The target is methylated-DNA--[protein]-cysteine S-methyltransferase from Alphaproteobacteria.

Target sequence: MQTGHYTIVETAIGACGLAWMGERITRFRLPEHDRAVTERRLQSRTGADAPSEPSPAIARTISKLQRYFEGERIAFDEAEIALPRVSEFFERVYAEARALPWGETATYGEIARRAGVADGAQAVGQAMGSNPLPIIIPCHRVLAAGAKLGGFSAYGGVVTKQKLLAMEGVHFDGGQPSLPGL

Starting minibinder sequence: MRRIERRARRLGFDEEQMRMVRRAYREVRRVARRGGSRSDLMSVINAMFDLSYFDEDIFEIFMAIVDELLS

A model of the two together, with the target as the first chain:
Amino acid sequence: MQTGHYTIVETAIGACGLAWMGERITRFRLPEHDRAVTERRLQSRTGADAPSEPSPAIARTISKLQRYFEGERIAFDEAEIALPRVSEFFERVYAEARALPWGETATYGEIARRAGVADGAQAVGQAMGSNPLPIIIPCHRVLAAGAKLGGFSAYGGVVTKQKLLAMEGVHFDGGQPSLPGL
Amino acid sequence: MRRIERRARRLGFDEEQMRMVRRAYREVRRVARRGGSRSDLMSVINAMFDLSYFDEDIFEIFMAIVDELLS
């Protein structure tokens, strides 16, 4: 039986949480209003009582996360992850989302089609909402068609999709994303 | 409803998140009372999260809302 591990990751946007098992990342959490909540959720998911020192591979991913939040163009394709048990469709959706480059977006419908289900946009939204590894699996780059700015904040208004996309040079013009460098 | 709120509080939802849960419940209930399908109820949830950050625990609570209101 492998023991889960976690640590708090201090970033430019606040205290994040990272969990792993062996060399595979299992969870990433964006900042909460109270870091004690983040730590308790990670403890529940890992069974650990206290933070662990990361291995060199996990430490490299931590460094990349910190640099990403400083505004650097970072790819997370080399990070080894372990998803919870999910359907094959969710696995394909996460793979398609993970393939989206920094600063690019796709709609739920486009992701669904790439994952092999033309009428699967709602299920893509569910997969994005269930994402245990935001940023590494870049759900912020996957949008509903006609997406509107100013939706609900998941973390007390600290971090939103709009903020993450703006860091990547994606700005909304009348509710539609625009790519930098027209 | 009160079981959903208790579960959310055990997960550490703050007051903004609790307001979000209550609003989601009201909006999903409104559609459910008009005979909405699971797909219709899910559309309410997806619209509410369209540009918000995704949180795995929050989505679990919202799925519990949908399941309760379809039962």

All structures and binding outcomes here are computed predictions, and none has been measured.

Q: In the starting binder, loop residue Y53 rests against target Y155. On helix 4, D57 forms salt bridges with target R29, R41 and R45, and F59 lies against target Q126 and G129. Is the Y53T, D57M, F59V variant predicted to be a stronger binder?

A: No, it is predicted to be far weaker, with no reliable bound position. Removing the charge that faces three arginines is a plausible cause, though two aromatic rings go too. The starting design remains the parent sequence, the best so far.

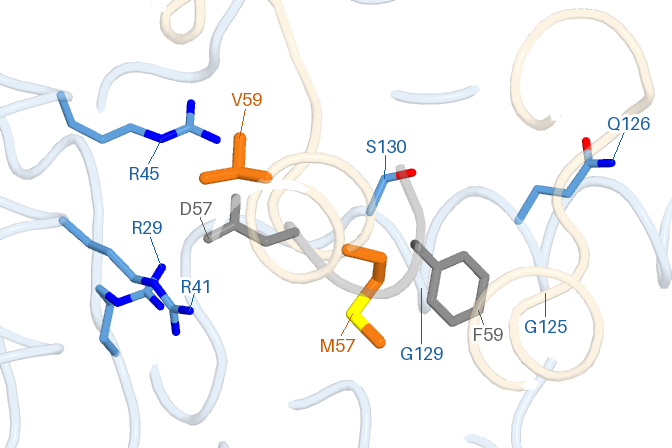
D57M and F59V near target R29, R41, R45, Q126 and G129, with old side chains gray, new ones orange and target residues blue. Here and below, any dashes link polar atoms that lie close in one sampled model; a bond that most other predictions lack is treated as absent in the text.

Q: Binder D50, on helix 3, hydrogen-bonds to the backbone of target A144, while loop residue D55 pairs with target R29 and R41. Is D50Q with D55W a neutral change for modelled binding?

A: No, it's predicted to be detrimental, and the binder's placement becomes uncertain. Both edits remove a negative charge, which may matter beside the target's basic residues.

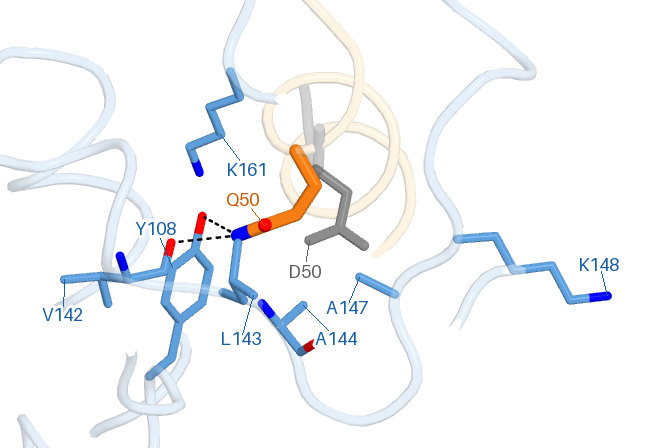
D50Q near target Y108, A144 and K161.

Q: Binder S43, on helix 3, hydrogen-bonds to target Q122, and binder F59 touches target Q126 and G129. Judge the S43T, F59H variant: does computed binding drop?

A: No, it holds about steady in the prediction, and the parent sequence stays. T43 keeps the bond, as suits another hydroxyl side chain. H59 touches target G129 and hydrogen-bonds to S130, perhaps offsetting lost packing.

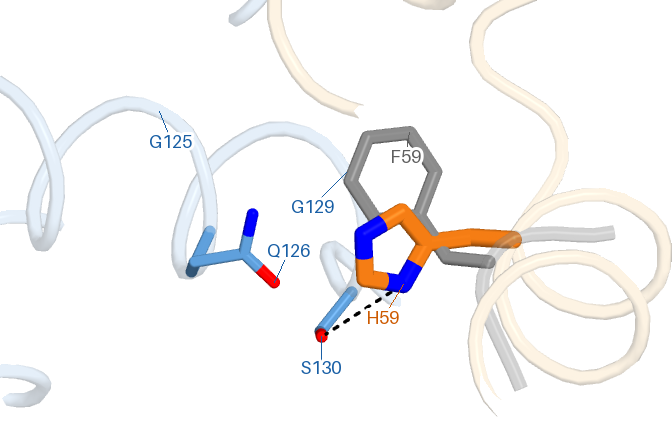
F59H beside target Q126, G129 and S130.

Q: On helix 3, binder S43 bonds to target Q122, and N46 only grazes target Q122, G125 and Q126. Loop residue F54 contacts target C139 and K161. Would you expect S43D, N46I and F54P to loosen the binder's hold?

A: No, the predicted hold tightens greatly, and this variant becomes the parent sequence. D43 keeps the bond, I46 settles against target Y108, Q122 and G125, and P54 meets target L30 and C139. Binder D50 also gains a hydrogen bond to target Y108. Better nonpolar packing and a stiffer loop may both help, but no edit can be credited alone.

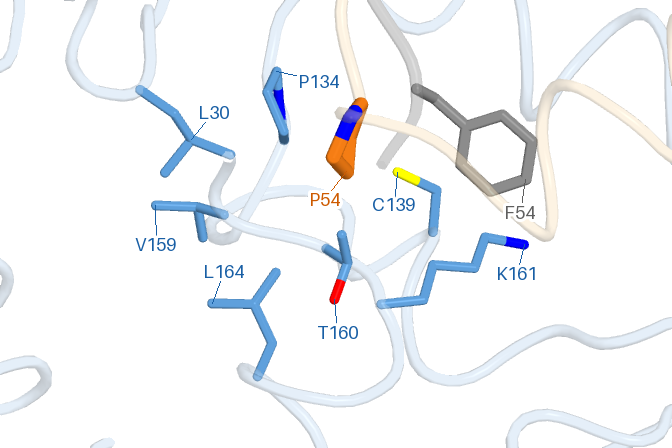
F54P among target L30, P134, C139 and K161.

Q: Binder loop residue F13 leans on target R41. Binder D50 now hydrogen-bonds to target Y108 and the A144 backbone, and forms a salt bridge with target K161. Do F13W and D50N reduce predicted affinity?

A: Yes, computed affinity falls sharply. W13 still touches R41, but N50 keeps only the Y108 bond, and binder Y53 loses its bonds to the target backbone. Asparagine is close to aspartate in shape, so the missing charge is a likely contributor.

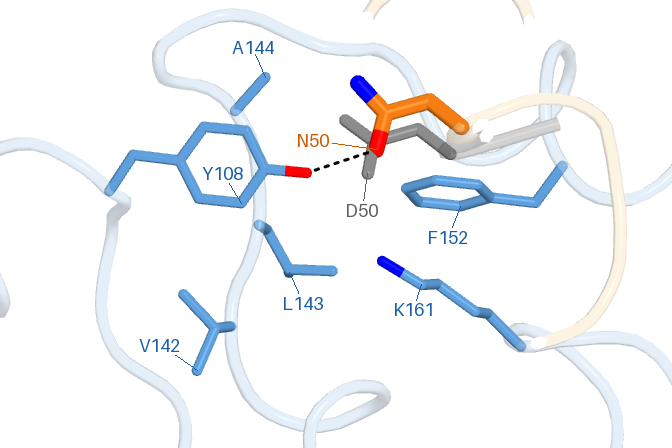
D50N beside target Y108, A144 and K161.

Q: Binder F49, on helix 3, contacts target M128, G129 and K161, while F59 covers target Q126 and G129. Is the F49I, F59Q variant modelled as a stronger binder?

A: No, it's modelled as much weaker. I49 reaches only target G129, Q59 touches target G129 and S130, and binder Y53 again loses its bonds to the target backbone. Flat rings may cover the surface around this glycine better.

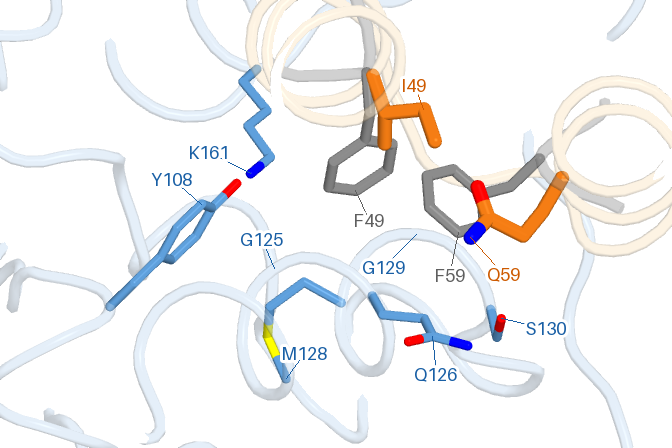
F49I and F59Q near target Q126, M128, G129 and S130.

Q: Binder F13 touches target R41. Binder Y53 hydrogen-bonds to the backbone of target L30 and P31 and lies against L30, V158 and V159. Is F13Y with Y53D expected to be neutral for binding?

A: No, the prediction is that it's detrimental. Y13 has no lasting contact, while D53 switches to backbone bonds with target V158, V159 and T160. These new bonds apparently fail to repay the lost aromatic contacts.

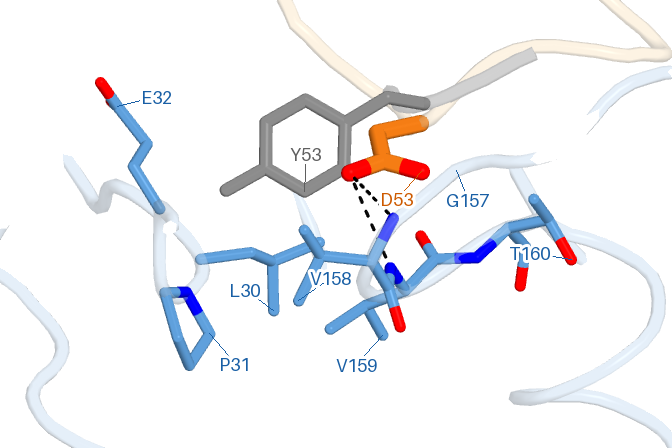
Y53D near target L30, P31, V158, V159 and T160.

Q: Binder E16, on helix 2, skims target Y155 to G157, and L51, on helix 3, skims target G151, F152 and Y155. F59 rests on target Q126 and G129. Judge the E16V, L51F, F59L variant: does predicted binding drop?

A: Yes, it drops steeply in the model. V16 meets target Y155, F51 only brushes target K161, and L59 adds target S130. The binder shifts, and its D50 loses the Y108 hydrogen bond and K161 salt bridge, which probably outweighs the added packing.

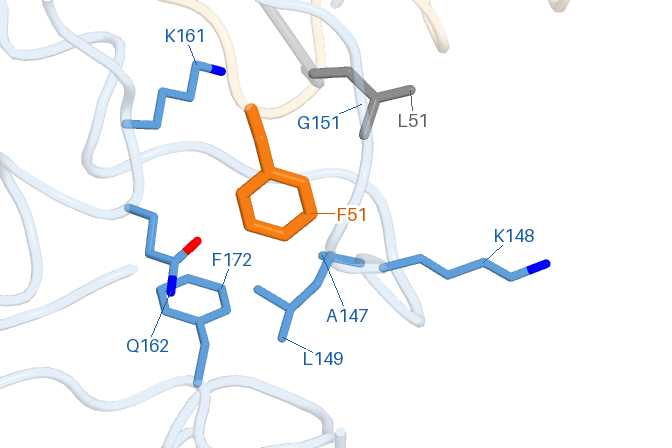
L51F near target L149, G151 and K161.

Q: Binder Q17, on helix 2, hydrogen-bonds to target E32 and R41. M48, on helix 3, has no stable contact, and F59 touches target Q126 and G129. Would you expect Q17E, M48T and F59H to loosen the hold?

A: Yes, the modelled hold loosens greatly. E17 pairs with R41 but sits near the like charge of E32, T48 finds no steady partner, and H59 bonds to target S130. The binder shifts, and its S39 loses its bonds to target Q122. Since F59H is tolerated in an earlier variant, repulsion at E17 is a suspect, though the parent sequence differs.

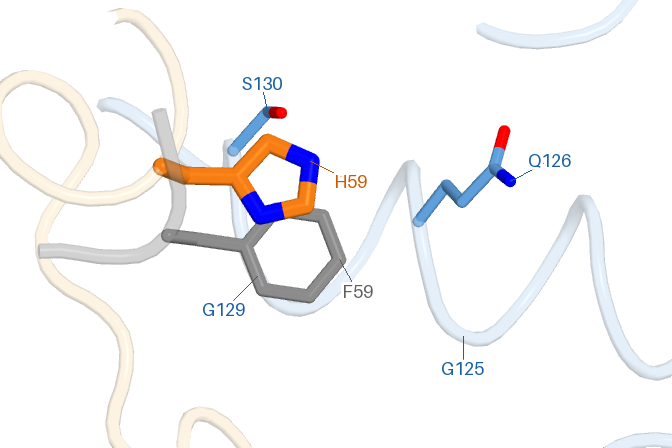
F59H near target G125, Q126, G129 and S130.

Q: Binder L51 makes only glancing contact around target F152, while Y53 bonds to the backbone of target L30 and P31. Do L51Q and Y53P reduce computed affinity?

A: No, predicted affinity increases, and both edits join the parent sequence. Q51 lies against target G151 and F152, and P53 against target V158. Binder M20 gains contact with target F152, and binder P54 with target L164. Consecutive prolines may hold the loop in a shape that compensates for the lost bonds.

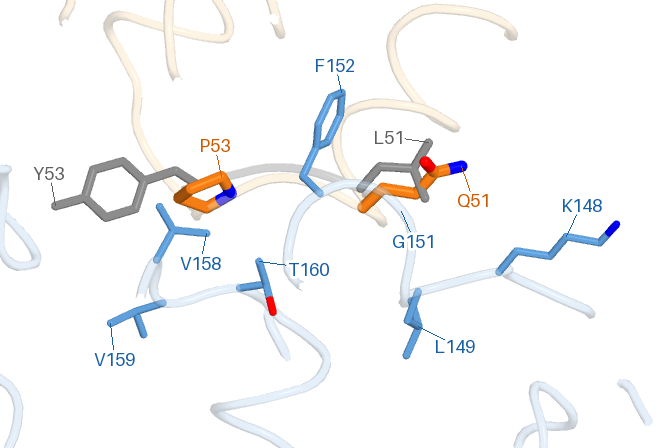
L51Q and Y53P beside target G151, F152 and V158.

Q: Binder E5, on helix 1, has no stable contact, and M20, on helix 2, touches target F152. D50 engages target Y108, L143, A144, A147 and K161. Is the E5L, M20L, D50S variant predicted to bind more strongly?

A: No, it's predicted to be far weaker. Neither leucine makes lasting contact. S50 still touches Y108 and bonds to K161 through its own backbone, but serine is probably too short, and lacks the charge, to replace aspartate's side-chain bonds.

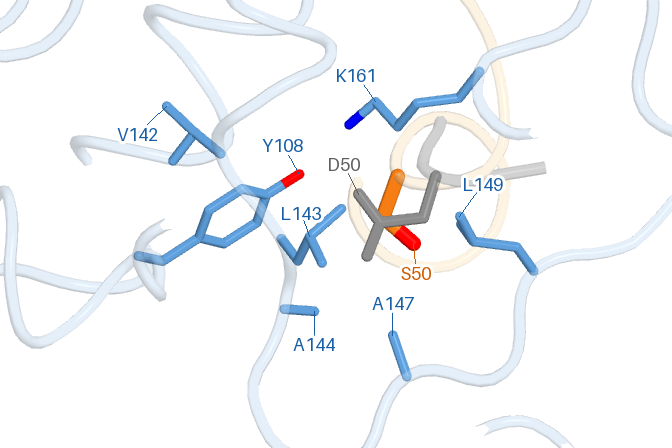
D50S among target Y108, L143, A144 and K161.

Q: Binder M20 contacts target F152, and I46 fits against target Y108, Q122 and G125. Is M20R with I46N neutral for predicted binding?

A: No, it's computed to be detrimental. R20 merely grazes target Y155. N46 bonds to the backbone of target Q122 and Q126, but keeps close packing only with G125. Polar side chains seem a poor exchange for these nonpolar contacts.

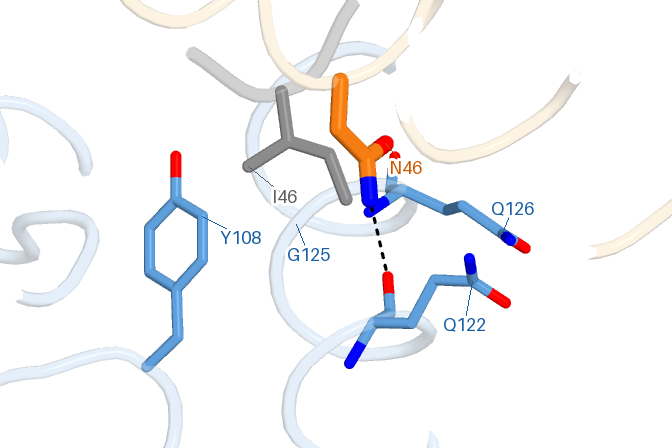
I46N beside target Y108, Q122, G125 and Q126.

Q: Binder M20 touches target F152, S39 on helix 3 hydrogen-bonds twice to target Q122, and P53 touches target V158. Judge the M20R, S39D, P53Y variant: does modelled binding drop?

A: Yes, the predicted drop is large. R20 has no steady partner, D39 loses the side-chain bond, and Y53 meets target V159. Binder D50 also loses its packing against target Y108 and its bond to A144, so the harm may spread beyond the edited sites.

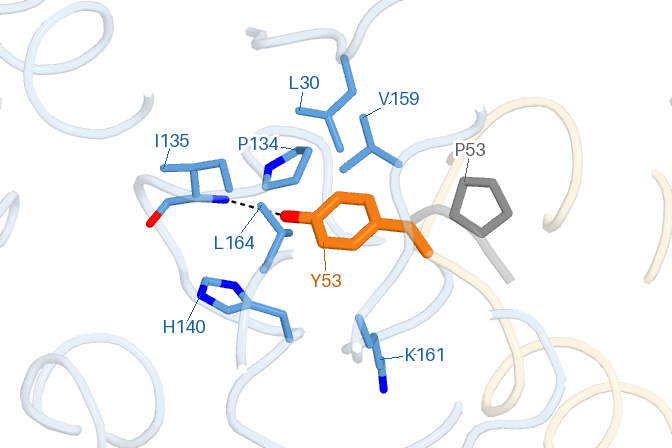
P53Y near target L30, P134 and V159.

Q: Binder D50 bonds to target Y108, A144 and K161, and Q51 rests on target G151 and F152. Would you expect D50M and Q51L to loosen the hold?

A: Yes, the computed hold is much looser. M50 only brushes its neighbours, and L51 turns to target L149. Leucine is present in earlier parent sequences, so losing aspartate's polar bonds is the likelier cause.

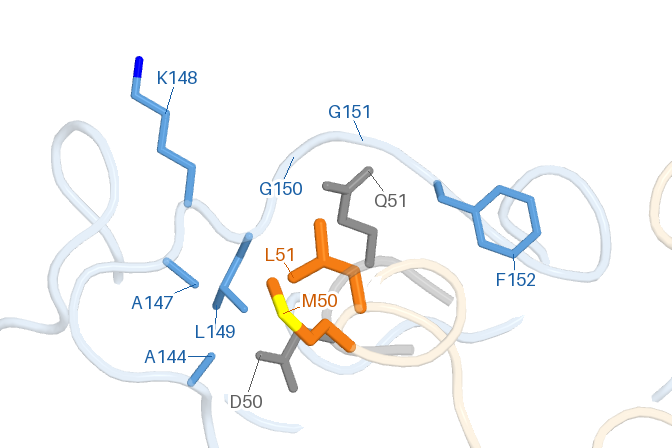
D50M and Q51L near target A144, A147, L149 and F152.

Q: Binder P54 nestles among target L30, P134, C139, T160 and L164. E56, on helix 4, forms a salt bridge with target R27 and touches S130 and P132. Do P54E and E56L reduce predicted affinity?

A: Yes, modelled affinity decreases greatly. With no trustworthy bound structure, new contacts cannot explain why. Plausibly, one edit puts charge into a largely nonpolar pocket while the other removes a charge the target complements.

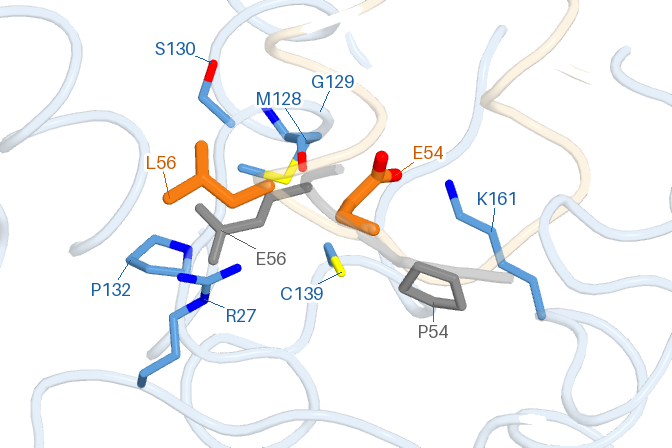
P54E and E56L near target R27, S130, P132 and C139.

The best design overall carries S43D, N46I, L51Q, Y53P and F54P. It is predicted to bind far better than the start, with a confidently modelled interface.

Final sequence: MRRIERRARRLGFDEEQMRMVRRAYREVRRVARRGGSRSDLMDVIIAMFDQSPPDEDIFEIFMAIVDELLS

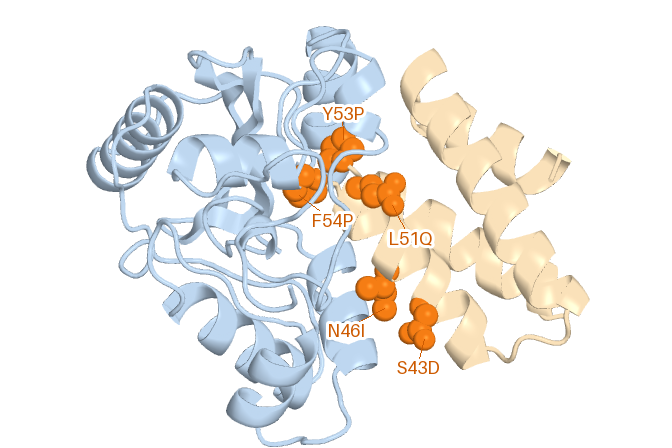
The final complex, with the target pale blue, the binder pale orange and side chains that differ from the start as orange spheres.

The predictions favor an interface carried by binder helix 3, the following loop and the start of helix 4. On helix 3, they favor aspartate at 50 for target Y108, A144 and K161; every variant replacing it fares worse, though always alongside other edits. They also favor isoleucine at 46 against target Y108 and G125, phenylalanine at 49 over target M128 and G129, and hydrogen-bonding residues at 39 and 43 for target Q122. Binder M20 and Q51 suit target F152.

Further along, the predictions favor prolines at binder 53 and 54 against a mostly nonpolar patch, acidic residues at 55 to 57 facing target R27, R29, R41 and R45, and a flat ring at 59 over target G129. They argue against removing those acids, putting charge at binder 54 or near target E32, and trading snug nonpolar contacts for extra hydrogen bonds.